Designing a nanobody against endonuclease V

The nanobody covers a largely helical surface of endonuclease V from the TACK group, where hydrophobic side chains lie among charged ones beside a loop. All structures and binding outcomes here are computed, not measured.

Target: MTLSEVKGSFSIERLHEAQLLLSKKVILEDMLPTKIRYIAGVDVAYGRNDWAIGAVAVMDYDSLNLVEAQTAWRKVTFPYIPTLLAFREVPPAVLCYKKLRSQPDVLLVDGHGRAHPYRCGFASHLGVVLGKPTIGVAKSRLIGEVENFEGDFAYLKHNGEIIGAVVRILPARKPVYVSVGHMVSLETALRIVKHCTKYSNSPEPLRKAHQIASKEKRKNQTSFKF

Starting nanobody: QVQLQESGGGLEQPGGSLRLSCATSGVTLNSLLIGWYRQAPGKQRELVATFAMGILPLYADFVEGRFTISRDNAKNTVYLQMNGLRPEDTAVYYCHALVPLPREREFEDYWGQGTQVTVSS

Predicted complex (target, then binder):
């Protein structure tokens, strides 16, 4: 083990320590309006030359029609490390959020919330920074063991704690991993995701945010003229 | 180049107050962490307070609301207001920044030289 390897290990540990402190700020009970008017999807895509593209799609909760879309670019200054995704993705997401004229009551975030080794994935980190209810919806498992399905959901457990659920409302489609971000209960998070599910197990606000991020990414690649 | 210089340490009575300052240069607004650690004799260096990604203040549990971290971007200075000082707060206090190194695709810790805080028993 070289001095450089030992030094790098301590830097990562300091970031994980910060995540643990941040996780203590996460609220696991509902702090959103009983009647949800607006819901947002948040996604981050990566373009050329180390740029991240944040996208936020605000939708009417009842109709799932788009109300507002925003994008923001941010230079990526930090390598990808699975447990530290939030440090790459919170900045462009916050920039997008700050551009919003409408006020979402809850955000669905492409990434994990509490289904994370330090109980502070991207959705939890973003929720605490914004002071807004957030729900993590991820395409793959980071940690935990999947229990037996009871209907559309199976709980995800880690170290004796329920940290989220695997959701397959559309059984022929790829399931998603739902976890609390901030200011929401898991029960409410699952109800919201089910409400927003139409064409795939990825809920409509996130599907739309992904489309917006992808379009912005392609537009800028064309503008740079290969 | 990153430079961090602490000041404001000294001798204080239990229950007293001190304000530490860290003059920074070469630190950008995109630092991952910027704040304060401390090290008492024979102990490991430990986190006191830090800003995560420049905006979210985080505190170690032992702070118990007694200390406040703040930042003046116009002066490139980070502060630690220490109230309700206790003898166990006696330590060298270090300013710390954790900064991404984009060209190397990694990150680096930077430390000041430290400022001594002594709380009489």
């Amino acid at each position: 083990m070289t001095l450089s390897e030992v030094k790098g290990s301590f830097s990562i540990e300091r970031l994980h320590e910060a995540q643990l402190l941040l996780s203590k700020k996460v609220i696991l009970e509902d702090m959103l309006p009983t009647k949800i008017r607006y819901i947002a999807g948040v996604d981050v895509a990566y373009g050329r030359n180390d740029w991240a593209i944040g996208a936020v799609a605000v939708m009417d909760y009842d109709s799932l029609n788009l109300v507002e879309a925003q994008t923001a670019w941010r230079k990526v200054t930090f390598p990808y490390i699975p447990t530290l995704l939030a440090f790459r993705e919170v900045p462009p997401a916050v920039l997008c959020y700050k551009k919003l004229r409408s006020q979402p009551d809850v955000l669905l975030v492409d990434g994990h919330g509490r289904a994370h080794p330090y109980r502070c994935g991207f959705a939890s980190h973003l929720g605490v920074v914004l002071g807004k209810p957030t729900i993590g919806v991820a395409k793959s498992r980071l940690i935990g063991e999947v229990e037996n399905f009871e209907g559309d959901f199976a709980y995800l457990k880690h170290n004796g704690e329920i940290i989220g659920a695997v959701v397959r409302i559309l059984p022929a489609r790829k399931p998603v991993y739902v976890s609390v971000g901030h200011m929401v209960s898991l029960e409410t998070a699952l109800r919201i995701v089910k409400h927003c599910t139409k064409y795939s197990n990825s809920p409509e606000p996130l599907r739309k945010a992904h489309q917006i991020a992808s379009k912005e990414k392609r537009k800028n690649q064309t503008s740079f003229k290969f | 180049q990153v430079q961090l210089q602490e000041s404001g340490g000294g001798l204080e009575q239990p229950g007293g107050s001190l304000r530490l300052s860290c003059a920074t240069s070469g630190v950008t607004l995109n630092s991952l962490l910027i704040g304060w650690y401390r090290q008492a004799p024979g102990k490991q260096r430990e986190l006191v307070a830090t800003f995560a990604m420049g905006i979210l203040p985080l505190y170690a549990d032992f702070v118990e609301g007694r200390f406040t971290i703040s930042r003046d971007n116009a002066k490139n200075t980070v502060y630690l207001q220490m109230n309700g000082l206790r003898p166990e707060d006696t330590a060298v206090y270090y300013c710390h920044a954790l900064v991404p190194l984009p060209r190397e695709r990694e990150f680096e810790d930077y430390w000041g030289q430290g400022t001594q805080v002594t709380v009489s028993s």

Residues are numbered sequentially along each chain, not by an antibody scheme. Mutations are always in the nanobody, and each mutant is built from and compared with the reference, the best design so far.

1. What does L29F+I55L+F107L, one mutation in each CDR, do to the starting design? Result: Predicted affinity rises, and this mutant becomes the reference. F29, like the leucine before it, makes no steady contact. L55 brushes target V90 and V94 as well as V129. L107 keeps target S11 and F78 but gives up I12, L15 and I81, while binder N30 gains a hydrogen bond to target R74. No single mutation can be credited.

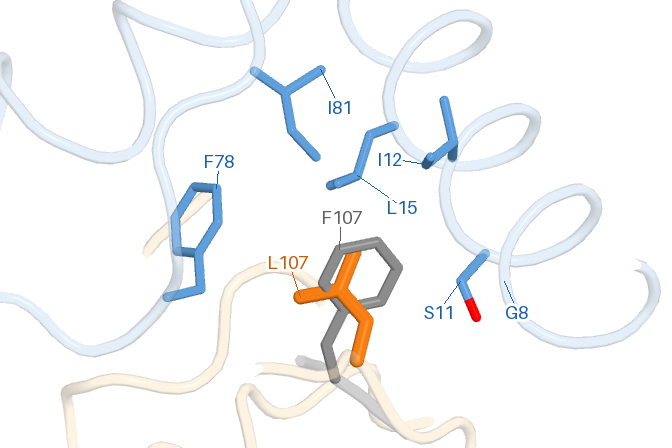
F107L near target S11, I12, L15, F78 and I81, with the old side chain gray, the new one orange and target residues blue. These views use one predicted model apiece and draw its polar contacts as dashes; the text follows the consensus of the predictions, so the two can differ.

2. How does L32G+L55M+D109F, also spanning the CDRs, compare? Result: It is expected to reduce affinity. G32 loses leucine's packing against target L15, F78 and F87. F109 lies against target F10 and R14 but cannot keep aspartate's hydrogen bond to S11 or salt bridge to R14. These losses probably outweigh the closer fit of M55 against target V90, P91, V94 and V129.

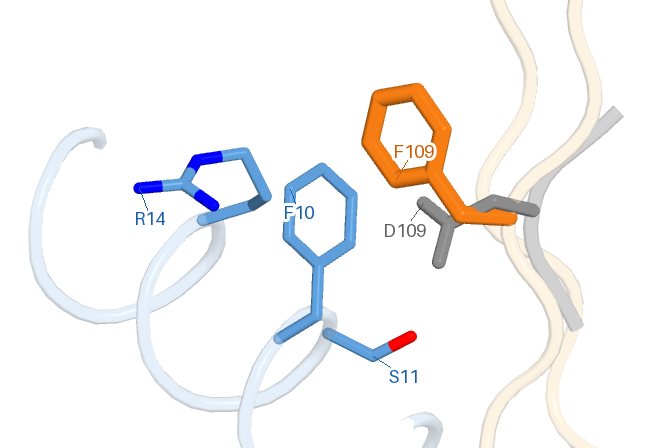
D109F near target F10, S11 and R14.

3. What follows from M53F+L58I in CDR2, combined with D109L in CDR3? Result: Predicted affinity falls sharply. No reliable pose emerges, so the new contacts are unknown. In the reference, M53 fits against target F87, V90, P91 and H125, and L58 against A18, L21 and L22. A rigid ring or earlier branching may fit poorly there, and L109 cannot form a salt bridge.

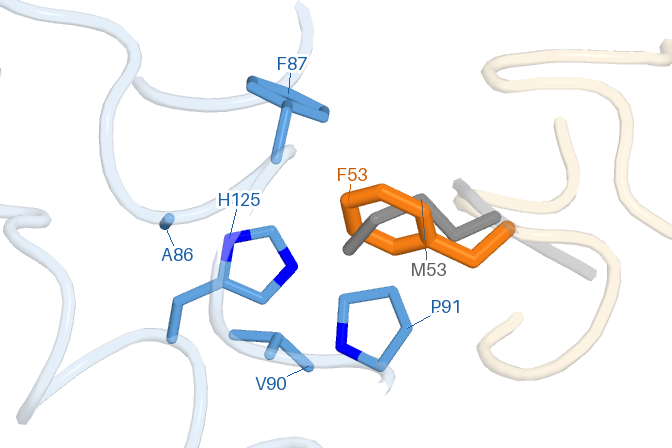
M53F near target A86, F87, V90, P91 and H125.

4. Does L58M+L98F, in CDR2 and CDR3, help or hurt? Result: It is expected to hurt badly, and the complex cannot be modelled with confidence. Both leucines rest on one target helix, L98 at S11 and L15. The replacements are also hydrophobic, which suggests that shape matters at one or both sites.

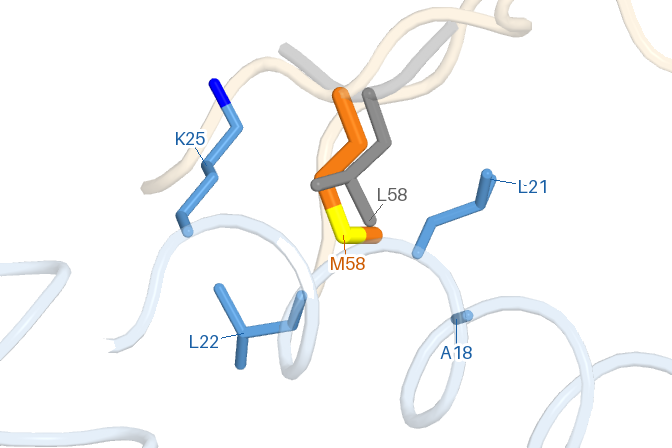
L58M near target A18, L21, L22 and K25.

5. What is the effect of Y59E+L101N, two more polar side chains in CDR2 and CDR3? Result: Predicted affinity is essentially unchanged, and the reference stays. Position 59 only grazes target L21 and position 101 has no steady partner, before or after, which probably explains the tolerance.

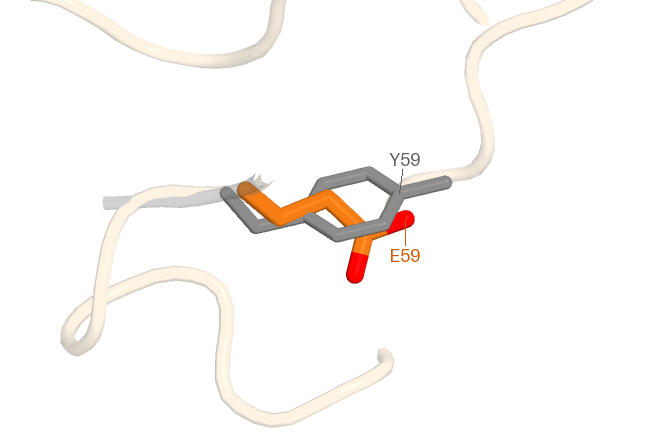
Y59E, with no target residue close enough to be drawn.

6. How does CDR3 take R105S+E108D+D109N? Result: The combination is predicted to impair binding severely. The shorter D108 loses the salt bridge to target K7. Neutral N109 still hydrogen-bonds to target S11 but loses the bridge to R14. Position 105 remains marginal, so the lost charge pairs are the likelier cause.

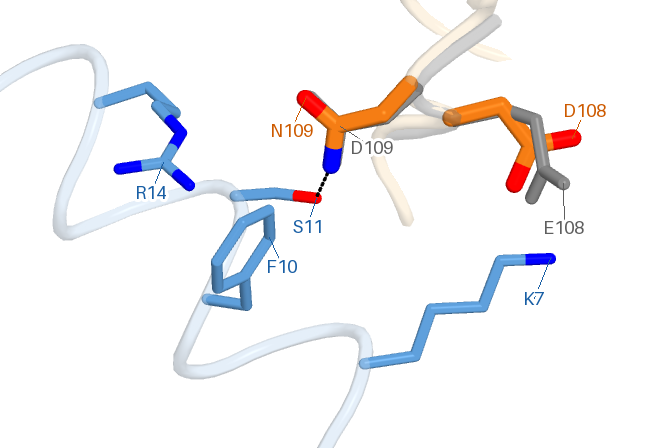
D109N and E108D near target K7, F10, S11 and R14.

7. What happens with N30T in CDR1 and E108L+D109T in CDR3? Result: Predicted affinity drops steeply. The salt bridges to target K7 and R14 disappear, as does the hydrogen bond to R74, and T109 only skims S11. The nanobody shifts, and new framework contacts with target R14, E17 and L21 apparently fail to compensate.

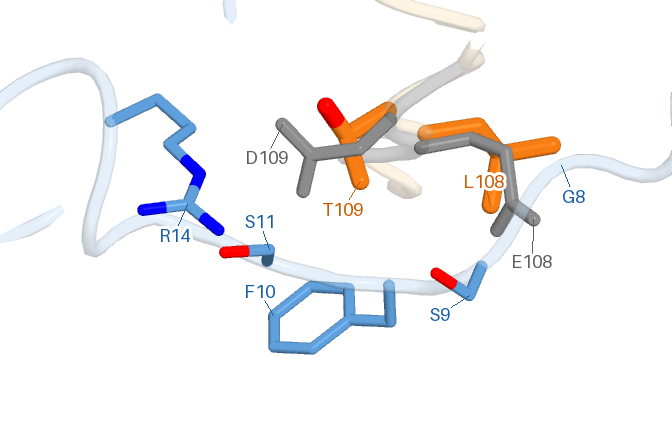
D109T and E108L near target S11 and R14, with the old binder laid onto the new pose.

8. How does T28I+V99I+L107F, in CDR1 and CDR3, fare? Result: Predicted affinity holds about level, so the mutations are not kept. Neither position 28 nor 99 engages the target, before or after. The restored F107 regains target I12, L15 and I81, while binder N30 loses target R74 and binder P100 loses target T77. Wider packing at 107 brings no net gain in this setting.

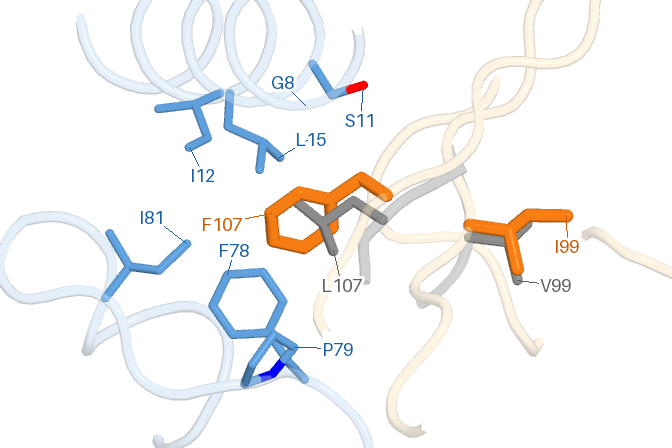
L107F and V99I near target S11, I12, L15, F78 and I81.

9. What about N30S+P102I+R105K, in the same two loops? Result: Little change in affinity is expected, and the reference stands. S30 merely brushes target R74, I102 packs against target T77 as proline did, and position 105 stays at the fringe of target P79. The hydrogen bond from N30 seems dispensable.

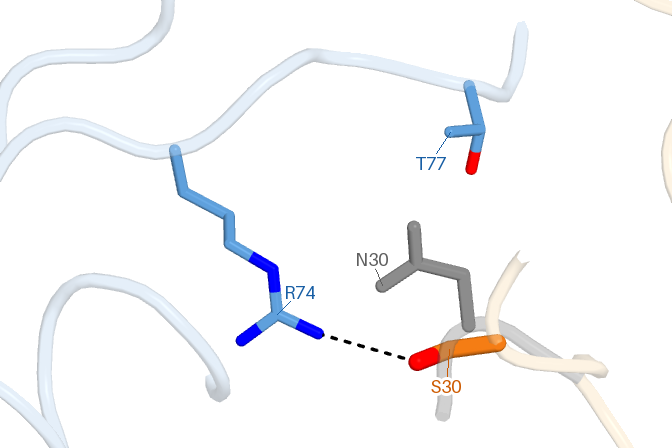
N30S near target R74 and T77.

10. What does L58P+L98F+L101N do in CDR2 and CDR3? Result: It is expected to reduce affinity greatly, and no dependable pose is found. Proline may distort the backbone and lose leucine's reach to target A18, L21 and L22. L101N was tolerated in mutant 5, whereas L98F also appeared in mutant 4, so suspicion falls on positions 58 and 98 without separating them.

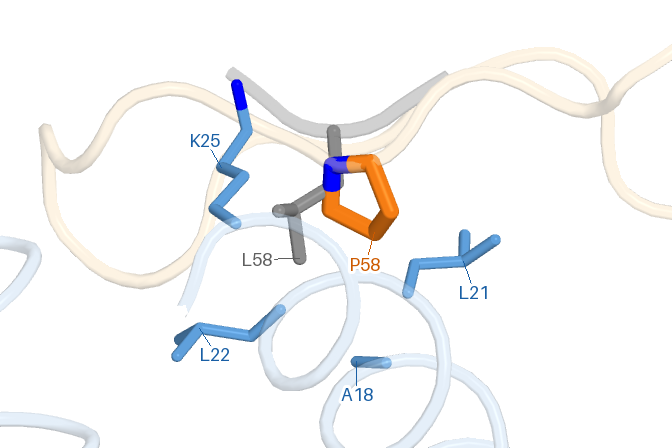
L58P near target A18, L21, L22 and K25, with the mutant laid onto the earlier design's pose.

11. How does F29L+L32F, within CDR1, compare? Result: A large fall in affinity is predicted. F32 keeps target F78 and F87 but loses L15, and binder M53 loses target V90 and H125. The larger ring may disturb neighboring packing. Position 29 still has no steady contact, though an indirect effect on the loop remains possible.

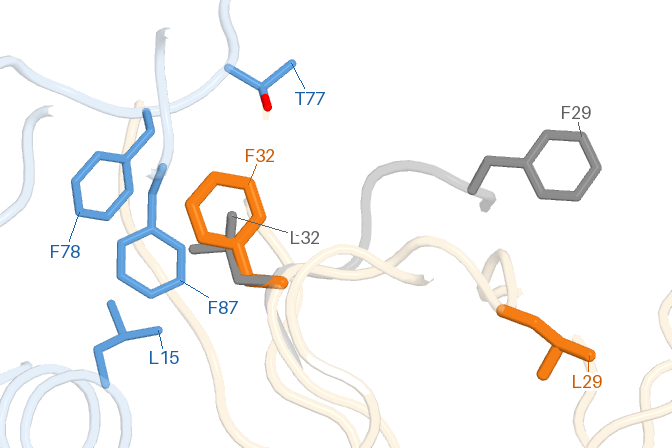
L32F and F29L near target L15, T77, F78 and F87.

12. What comes of L107I+D109P in CDR3? Result: The pair is predicted to impair binding strongly. I107 retains target S11 and F78 and adds a backbone hydrogen bond to S11. P109 touches target K7 but gives up aspartate's bonds to S11 and R14, the more plausible source of the damage.

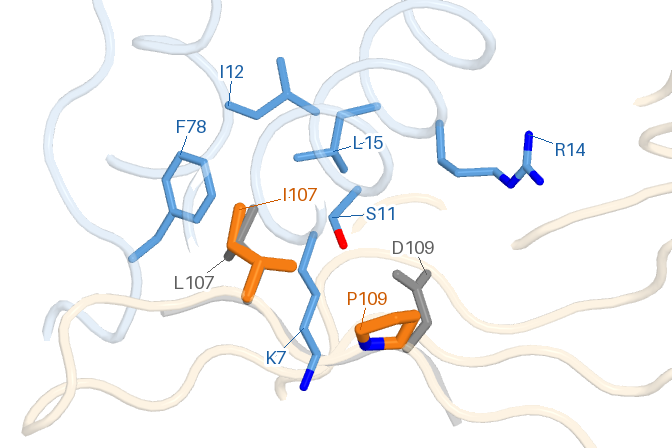
L107I and D109P near target K7, S11, R14 and F78.

13. What is the effect of N30D+P100D, adding acids to CDR1 and CDR3? Result: The pair is expected to enhance affinity and becomes the reference. D30 turns the hydrogen bond with target R74 into a salt bridge. D100 keeps proline's packing against target T77 and F78 and adds hydrogen bonds to T77 and the F78 backbone. Either or both may account for the gain, which comes even as binder L32 loses target L15.

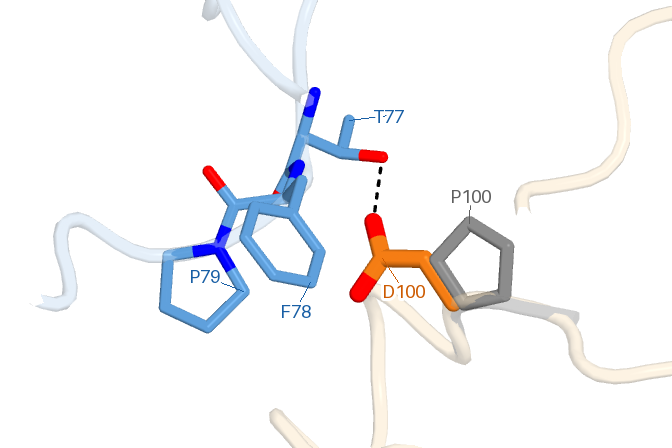
P100D near target T77, F78 and P79.

14. How does CDR2 take M53L+P57A? Result: It is predicted to improve binding, and both mutations are carried forward. L53 meets target F87, V90 and P91, just as methionine does in the outgoing reference, and position 57 still only grazes target K25. The contacts do not explain the gain.

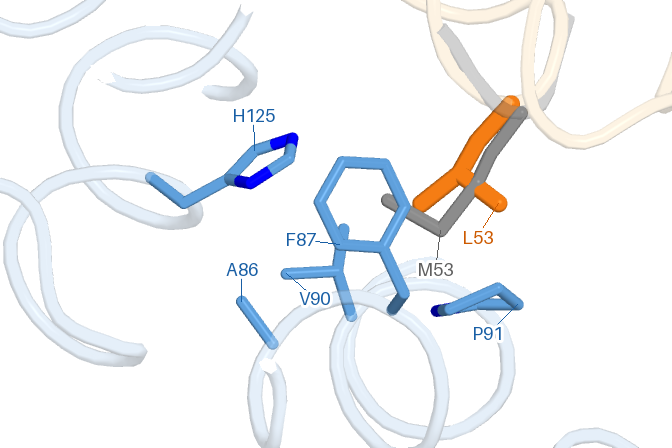
M53L near target A86, F87, V90, P91 and H125.

15. What does L56Y+D100T do in CDR2 and CDR3? Result: Predicted affinity stays about the same, and the reference is retained. Y56 keeps target L22 and V129 and trades V128 for packing and a hydrogen bond with H125. T100 packs against target T77 and F78 without aspartate's hydrogen bonds. Gains and losses may cancel.

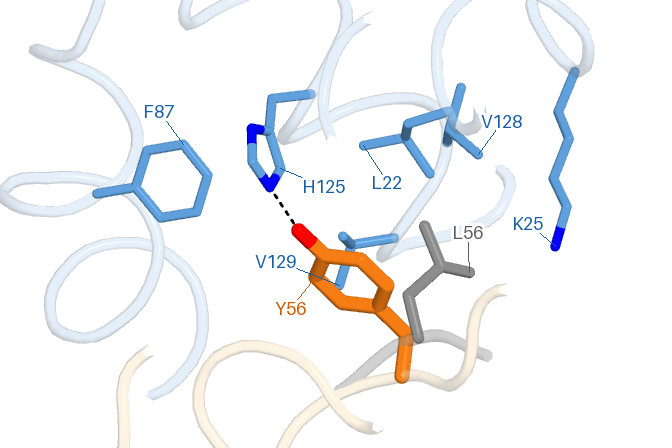
L56Y near target L22, H125, V128 and V129.

The best design is mutant 14, which carries L29F+N30D+M53L+I55L+P57A+P100D+F107L. Its interface is modelled with confidence, and its predicted affinity is far above that of the start.

Final nanobody: QVQLQESGGGLEQPGGSLRLSCATSGVTFDSLLIGWYRQAPGKQRELVATFALGLLALYADFVEGRFTISRDNAKNTVYLQMNGLRPEDTAVYYCHALVDLPRERELEDYWGQGTQVTVSS

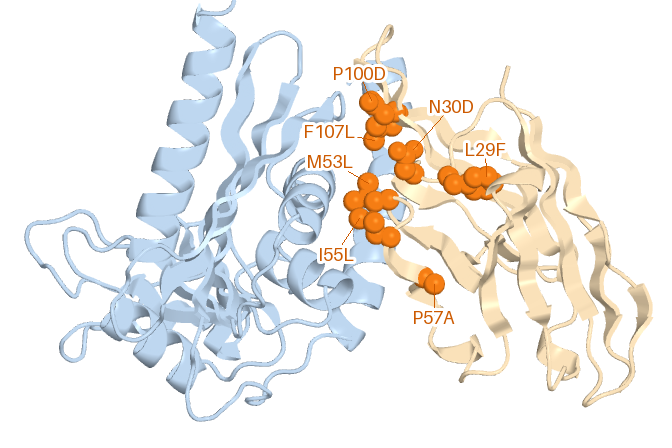
The final complex, with the target pale blue, the nanobody pale orange and side chains that differ from the start as orange spheres.

What does this target want? The predictions favor leucine-sized hydrophobic side chains across the main surface: binder L32 against target F78 and F87, L53 against F87, V90 and P91, L55 and L56 around V129, L58 against A18, L21 and L22, and L98 against S11 and L15. Position 107 accepts leucine or phenylalanine.

They also favor acids facing the target's basic residues: binder D109 with R14, E108 with K7, D30 with R74 and the never-varied D61 with K24. Binder D100 adds hydrogen bonds to the target loop at T77 and F78. Positions 28, 59, 99, 101, 102 and 105 appear tolerant.

The predictions argue against replacing D109 or L58, shortening or neutralizing E108, putting glycine at 32, and placing phenylalanine at 32, 53 or 98. Every mutant combines mutations, so each of these lessons about a single position remains an inference.